The target is an RNA-binding protein from Gammaproteobacteria.

Target sequence: MSLSTKQKTHLRSLCHHLNPVVIVGDAGITPGVLAEITAAIAYHELVKIRLPAGDHTARRQLIDQVCTETDAVLVQTIGRTATFYRRGKKPRIVLPA

Starting minibinder: NGGGRLSPEERRRLEREKRDLRQRIRNLDRMLEPIEEDIREAERRGDRERARALRELKEIFESVKAEVIAELRAVEAAL

A model of the two together, with the target as the first chain:
């Protein structure tokens, strides 16, 4: 599901209050880390994660992997953090129309 | 460890991993606290579907935490 510009802007305003809840280490997206990310997104819908040190290409590949593996969309990147969103069955975050 | 000595590069890597693993445990605990209250609320309301879903997430977080603790212990032993 794609998000409108208004919806992305709303989600970005919420990101300022988030701390990273998942830390991705130098080993990247391992099965355990993926399970952690998937469960965090299922519970919170909007999740900030910290990515390992590396160049922009490596960071982008990890972001793309998260989106592909979890069906979440990327909302924002700032430095080594990325924030992802996936709507739940009973959404807890209300998006503007 | 038999040699007792790590290269500076290996020590730096293990120290980063230790810090990251400790932060992951702290983050998992912060997620587990709200889930437990949410489960109690769902049970008070008789919302069995929600309570079941939350317990499944809690089990996943607890399983991951156990793995992270085991990894942390191994890193600490190597340092």
């Amino acid at each position: 599901m794609s998000l409108s510009t208004k919806q992305k802007t709303h989600l970005r305003s919420l990101c300022h209050h988030l701390n990273p809840v998942v830390i991705v280490g130098d080993a990247g997206i391992t099965p355990g880390v993926l399970a952690e990310i998937t469960a965090a997104i299922a519970y919170h819908e909007l999740v900030k994660i910290r990515l390992p040190a590396g160049d922009h290409t490596a960071r982008r590949q990890l972001i793309d992997q998260v989106c592909t593996e979890t069906d979440a969309v990327l909302v924002q990147t700032i430095g080594r953090t990325a924030t992802f969103y996936r709507r739940g069955k009973k959404p807890r975050i209300v998006l503007p129309a | 460890n038999g040699g007792g000595r790590l290269s500076p590069e290996e020590r730096r890597r293990l120290e980063r991993e230790k810090r990251d693993l400790r932060q992951r445990i702290r983050n998992l605990d912060r997620m587990l606290e709200p889930i437990e209250e949410d489960i109690r609320e769902a049970e008070r309301r008789g919302d069995r579907e929600r309570a079941r879903a939350l317990r499944e997430l809690k089990e996943i977080f607890e399983s991951v935490k156990a793995e992270v603790i085991a990894e942390l212990r191994a890193v600490e032993a190597a340092l």

All structures and binding outcomes described here were predicted by computer rather than measured.

The first variant changed the binder's D to E at position 20, and it was predicted to bind much worse than its parent, the starting design. D20, on the binder's first helix, had lain against target I23 and formed a salt bridge with target R50. E20 made no consistent contact. The charge was unchanged, so the extra methylene probably carried the carboxylate out of register with the arginine.

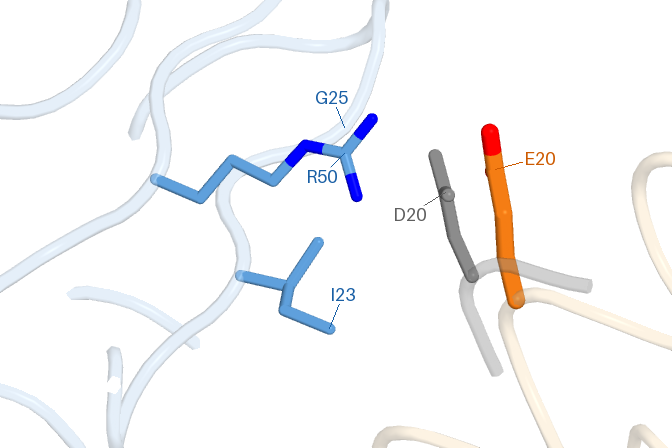
D to E at position 20 near target I23, G25 and R50, with the old side chain in gray, the new one in orange and target residues in blue. Only one of the repeated predictions is pictured each time, with dashes for its possible hydrogen bonds; the discussion ignores those that don't recur across predictions.

Replacing Q with H at position 23 and F with M at position 61 left predicted affinity about the same. H23 only grazed target I23, where the glutamine had packed, and M61, on the second helix, kept target A39 but lost A40. Binder D20 also lost its salt bridge and I60 its contact with A39, while M31 gained target Y43. These shifts may have offset one another, and the parent was retained.

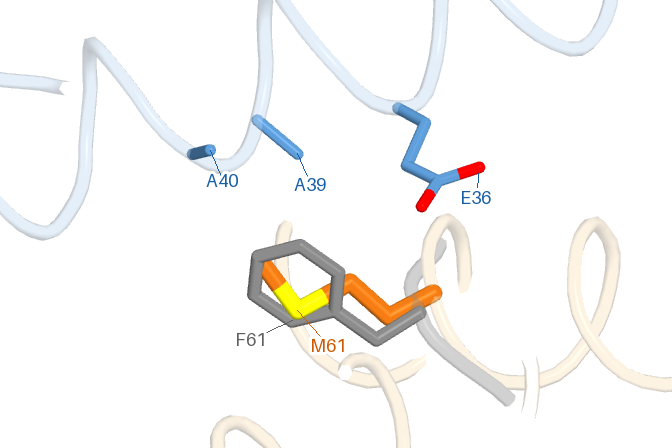
F to M at position 61, with target E36, A39 and A40.

A variant with M to F at position 31 and I to V at position 60 came out far behind in the prediction. Binder M31 had rested on target A40 and H44, and I60 on A39, but the variant could not be placed reliably on the target. A rigid ring may have fitted poorly where methionine could bend, although the shortening at position 60 could also have contributed.

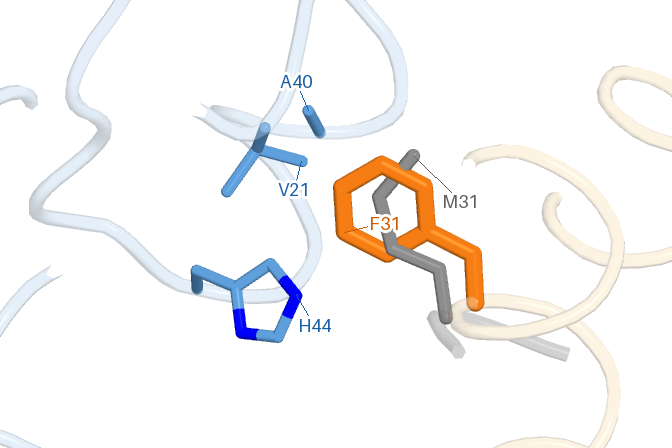
M to F at position 31, with target V21, A40 and H44.

With R to E at position 50, the binder was expected to be weaker. Its R50, on the second helix, had sat near the like charge of target R92, and E50 instead formed a salt bridge with target K90. Trading repulsion for attraction looks favorable, so the contacts did not explain the result.

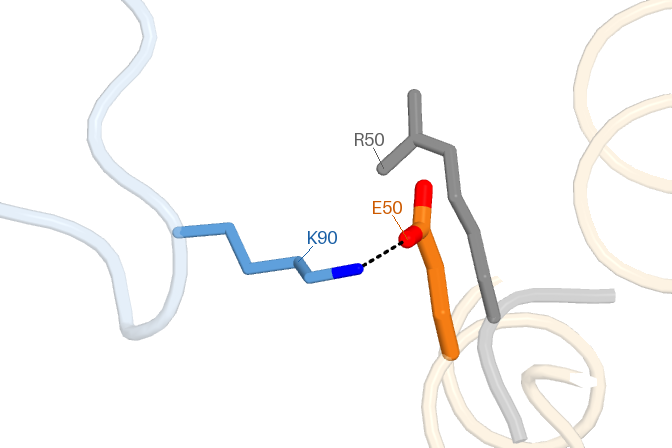
R to E at position 50, with target K90.

Changing R to A at position 16 along with L to F at position 57 gave a much lower predicted affinity. The binder's R16 had paired with D26 in a target loop, and L57 had nestled against A39, A42 and Y43 on the target helix. No dependable binding arrangement emerged. Losing the salt bridge or crowding the alanines with a ring could each have been responsible.

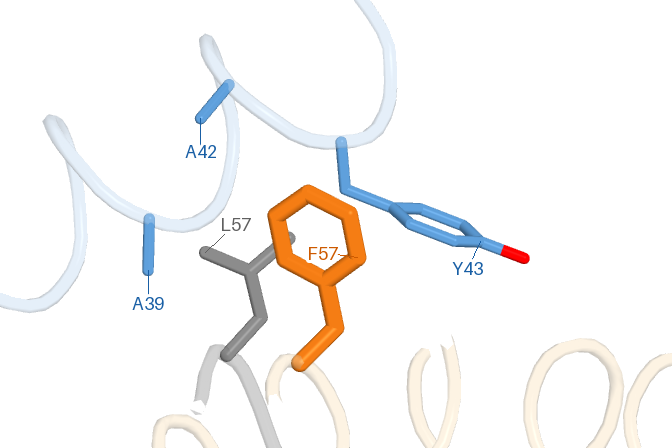
L to F at position 57, with target A39, A42 and Y43.

The single replacement of F with W at position 61 was predicted to bind far worse. Binder F61 had covered target A39 and A40, whereas the tryptophan variant had no well-defined position on the target. Alanines let a partner come close to the helix backbone, and there was probably too little room for an indole.

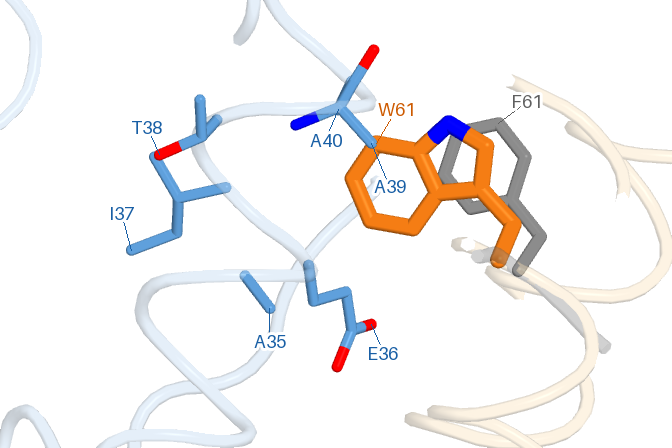
F to W at position 61, overlaid on the parent's pose, with target residues A35 to A40.

For V to A at position 64, predicted affinity was much lower. Binder V64, on the second helix, had packed against target E36, which A64 hardly reached. A new salt bridge between binder D38 and target R92 did not compensate. The stem of a glutamate offers nonpolar surface, and valine's methyl groups seemed to be needed to cover it.

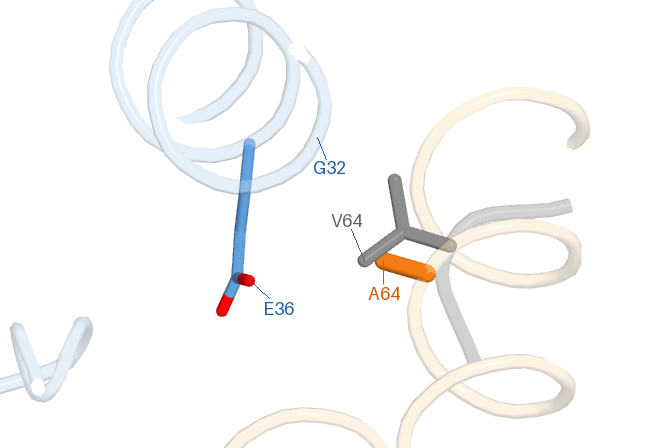
V to A at position 64, with target G32 and E36.

Changing I to Q at position 35, on the first helix, made for a much weaker expected binder. Both side chains lay against target Y43, so the contact itself survived. The likely difference was its character: an amide is costly to shield from water, and probably suited the aromatic ring less well than a nonpolar side chain did.

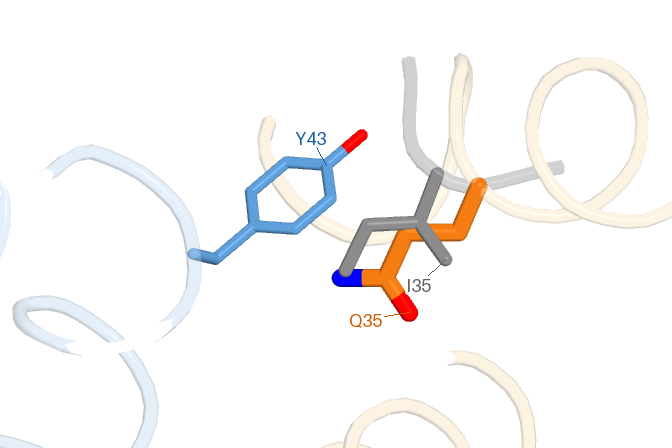
I to Q at position 35, with target Y43.

The variant carrying L to D at position 57 fell far behind in the prediction. Where the leucine had fitted against target A39, A42 and Y43, the aspartate left the binder without a credible docking position. Burying a carboxylate on this largely nonpolar patch would presumably strip away its water and give little in return.

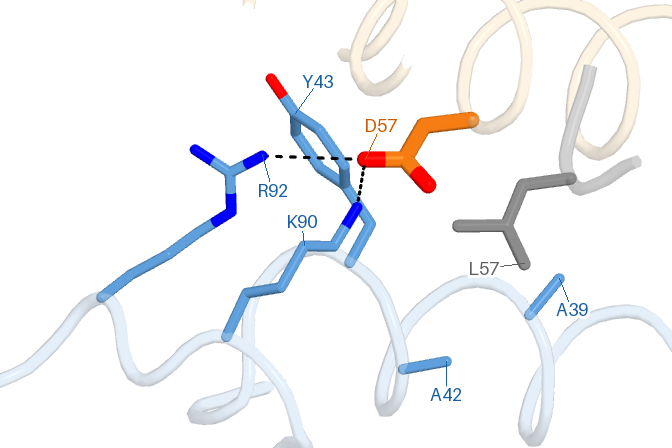
L to D at position 57, with target A39, A42, Y43, K90 and R92.

Together, D to F at position 20 and F to Y at position 61 were predicted to make binding much worse. F20 spread over target I23, V24 and G25 but gave up the salt bridge to target R50. Y61 kept A39 and hydrogen bonded to the backbone of A40. Elsewhere, binder E49 gained a salt bridge to target K90, but R16 lost D26, and N27 lost its packing and backbone hydrogen bond with V21. The new contacts apparently could not replace the first helix's polar anchors, though neither replacement could be blamed alone.

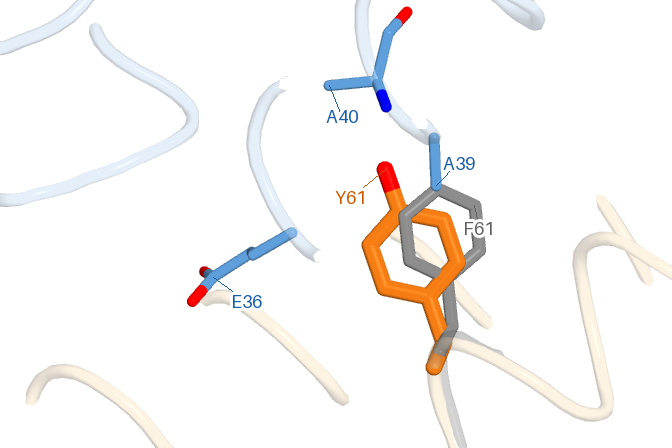
F to Y at position 61, with target E36, A39 and A40.

Pairing R to E at position 16 with L to W at position 57 also lowered predicted affinity sharply. The complex was too uncertain to assign contacts. E16 put a negative charge where arginine had paired with target D26, and W57 put a bulky ring where leucine had met A39, A42 and Y43. Either might have been enough.

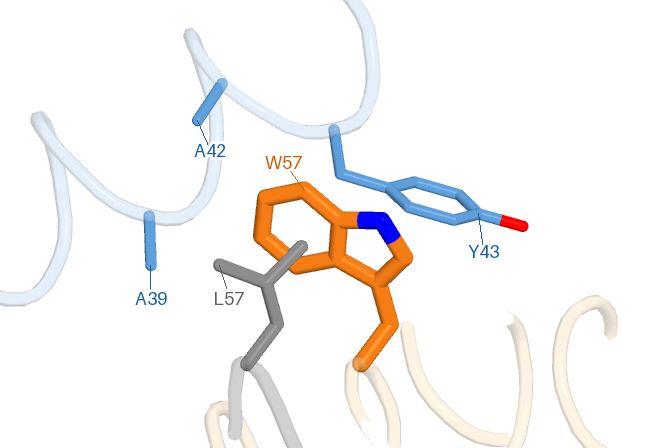
L to W at position 57, with target A39, A42 and Y43.

With I to M at position 35, the binder was predicted to bind better, and this variant became the parent. M35 packed against target Y43, as isoleucine had. Methionine is flexible and its sulfur interacts well with aromatic rings, which may have improved the fit. Glutamine has a similar reach but had fared badly, suggesting that nonpolar character mattered more than length.

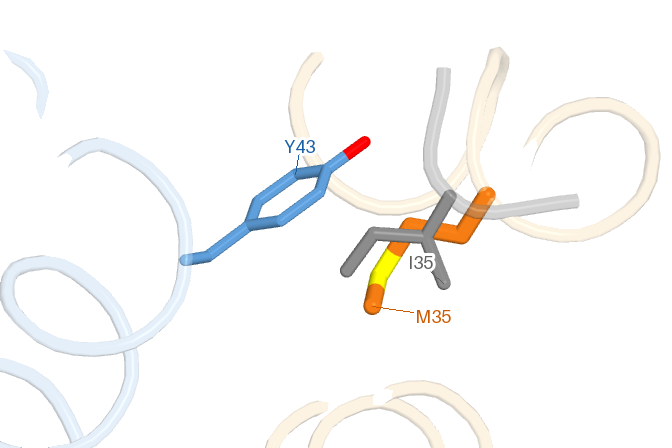
I to M at position 35, with target Y43.

Replacing L with Q at position 57 was expected to give a far weaker binder. The leucine's packing on target A39, A42 and Y43 gave way to a complex that could not be modelled with any certainty. Glutamine is neutral and near leucine in size, so polarity alone seemed to be poorly tolerated here.

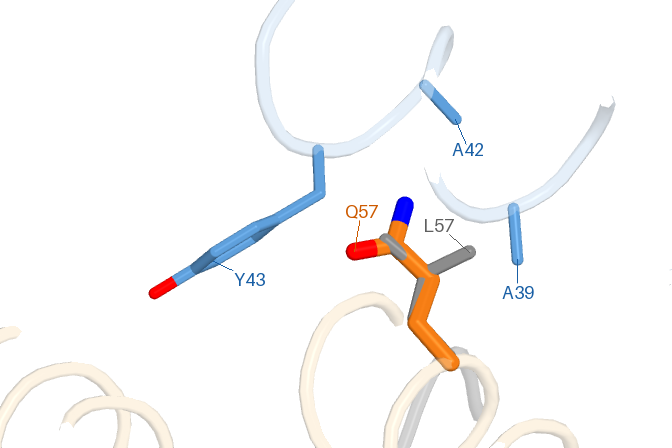
L to Q at position 57, with target A39, A42 and Y43.

The replacement of M with E at position 31 came out ahead in the prediction and was carried forward. In the parent, binder M31 had touched target V21, A40, Y43 and H44. E31 kept only V21 and H44, but added a hydrogen bond to the histidine. A well-placed polar interaction was apparently worth more here than broader nonpolar coverage, with the glutamate's stem still supplying some packing.

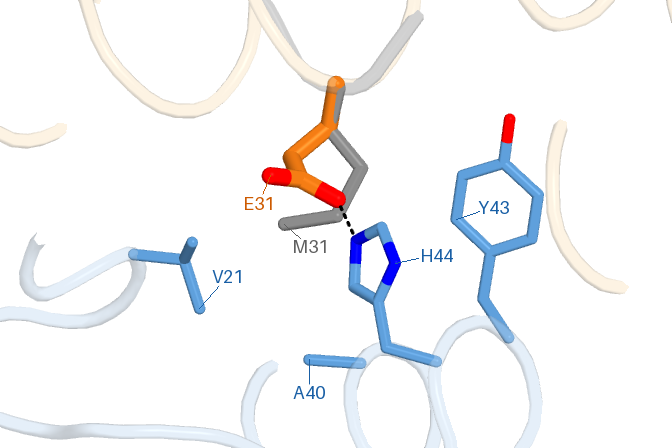
M to E at position 31, with target V21, A40, Y43 and H44.

Next came L to I at position 57 with I to T at position 60, and predicted affinity was higher. Both replacements passed into the new parent. I57 met target A39, A42 and Y43 just as leucine had, and T60 kept the isoleucine's contacts with A35 and A39. Compact, branched side chains may have seated the second helix more snugly on the alanines, but the unchanged contacts did not show which replacement helped.

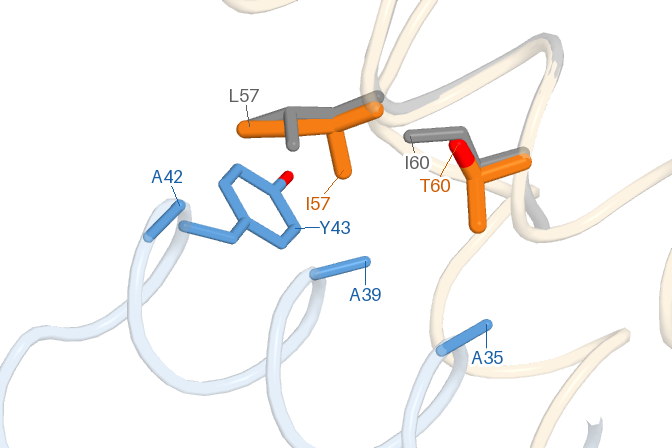
L to I at position 57 and I to T at position 60, with target A35, A39, A42 and Y43.

A variant combining R to E at position 24 and E to R at position 31 was predicted to bind much worse. Binder R24 had packed on target I23 and formed a salt bridge with E36, while E31 had hydrogen bonded to H44. With both charges reversed, no convincing complex was obtained. E24 would probably repel E36, and R31 may have been a poor partner for the histidine, but their effects could not be separated.

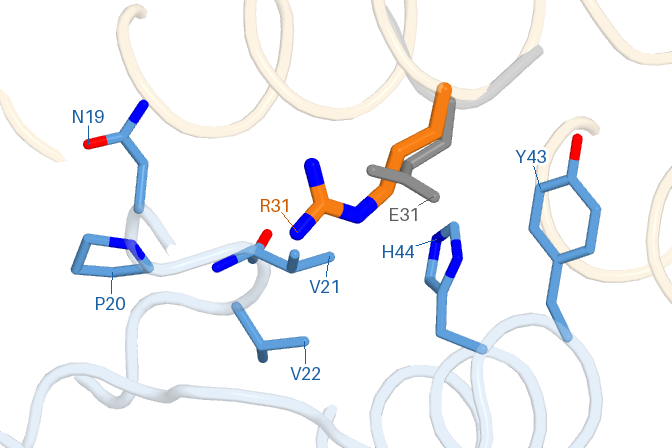
E to R at position 31, overlaid on the parent's pose, with target N19, P20, V21, V22, Y43 and H44.

Changing P to G at position 34, within the first helix, lowered predicted affinity. The proline had only brushed target Y43. In the variant, the backbones of binder G34 and M35 hydrogen bonded to that tyrosine and D38 packed against it, but binder E49 lost its salt bridge to target K89 and binder R50 its packing on R92. Those losses, or glycine's flexibility, may have outweighed the gains.

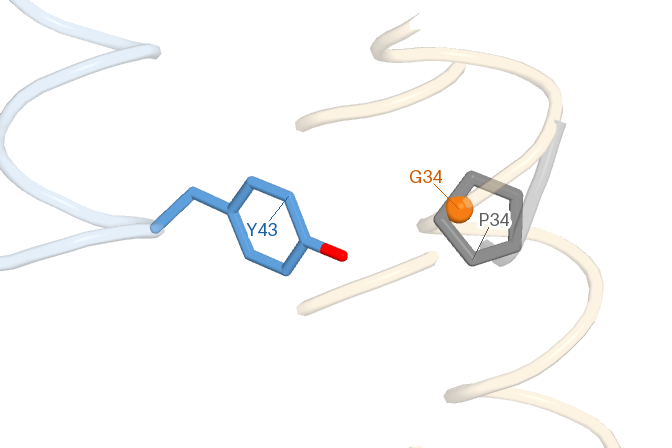
P to G at position 34, with target Y43.

With I to M at position 57, the design was expected to be a much weaker binder. M57 still reached target A39, A42 and Y43, while binder F61 gained contact with E36 and binder R50 came away from R92. These small shifts hardly explained so large a drop. Being nonpolar seemed insufficient here, and the branched shape of leucine or isoleucine probably mattered too.

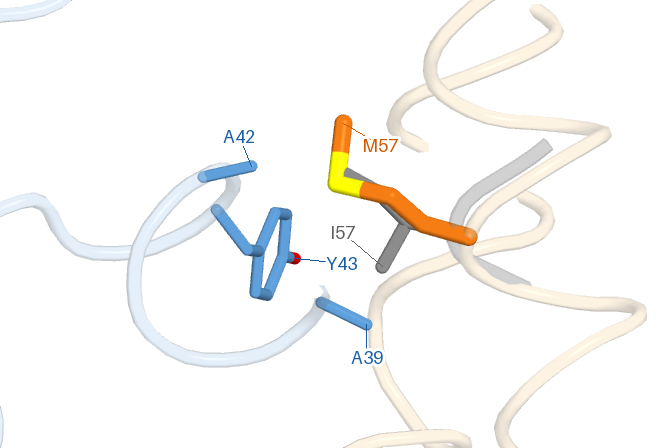
I to M at position 57, with target A39, A42 and Y43.

The combination of L to M at position 28 and R to E at position 50 came out behind in the prediction. M28, on the first helix, packed on target E36 as leucine had. E50 made only glancing contact with target K90 and R92, where the arginine had packed against R92, and binder V64 lost E36. The result agreed with the earlier replacement at position 50 alone, although M28 may have shared the cost.

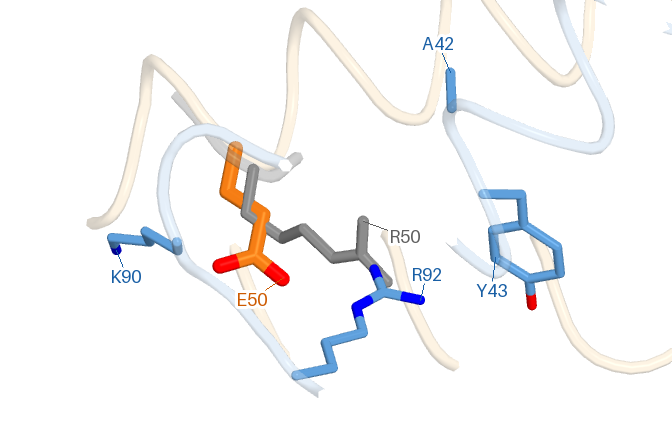
R to E at position 50, with target A42, Y43, K90 and R92.

The best design overall carried M to E at position 31, I to M at position 35, L to I at position 57 and I to T at position 60. It was predicted to bind far better than the starting design, with a confidently modelled interface.

Final sequence: NGGGRLSPEERRRLEREKRDLRQRIRNLDRELEPMEEDIREAERRGDRERARALREIKETFESVKAEVIAELRAVEAAL

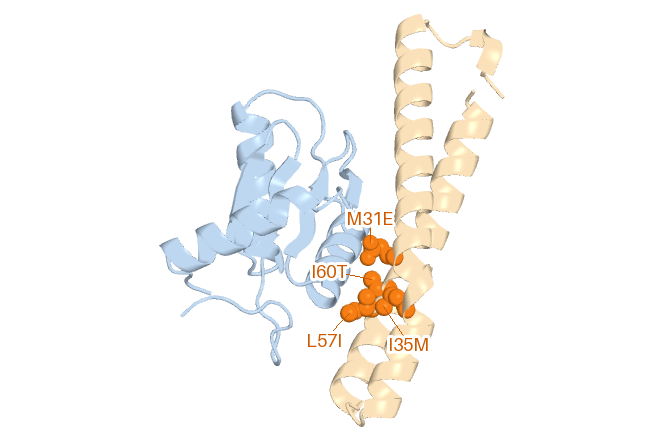
The final complex, with the target in pale blue, the binder in pale orange and side chains that differ from the start as orange spheres.

Taken together, the predictions favored a closely fitted, mostly nonpolar surface against the target helix running from A35 to H44. Binder position 57, facing A39, A42 and Y43, was best served by isoleucine or leucine. Polar residues and methionine did badly there, as did both paired variants with an aromatic ring. Around it, the favored design had threonine at 60 over A35 and A39, phenylalanine at 61 over A39 and A40, and valine at 64 and leucine at 28 against E36. Target Y43 preferred methionine at binder position 35, with L54 packing alongside and D38 supplying a hydrogen bond.

Beyond that core, the predictions favored precisely placed polar partners: glutamate at binder position 31 for target H44, and aspartate at 20 for target R50. The best design also kept R16 for target D26, R24 for E36 and N27 for the V21 backbone, with D47 and E49 meeting target K90 and K89, though none of these was tested alone. The replacements to avoid, on these predictions, were a longer acid at 20, glycine at 34, an amide at 35, tryptophan at 61 and alanine at 64, along with glutamate at 50, however attractive its charge looked beside the target's basic loop.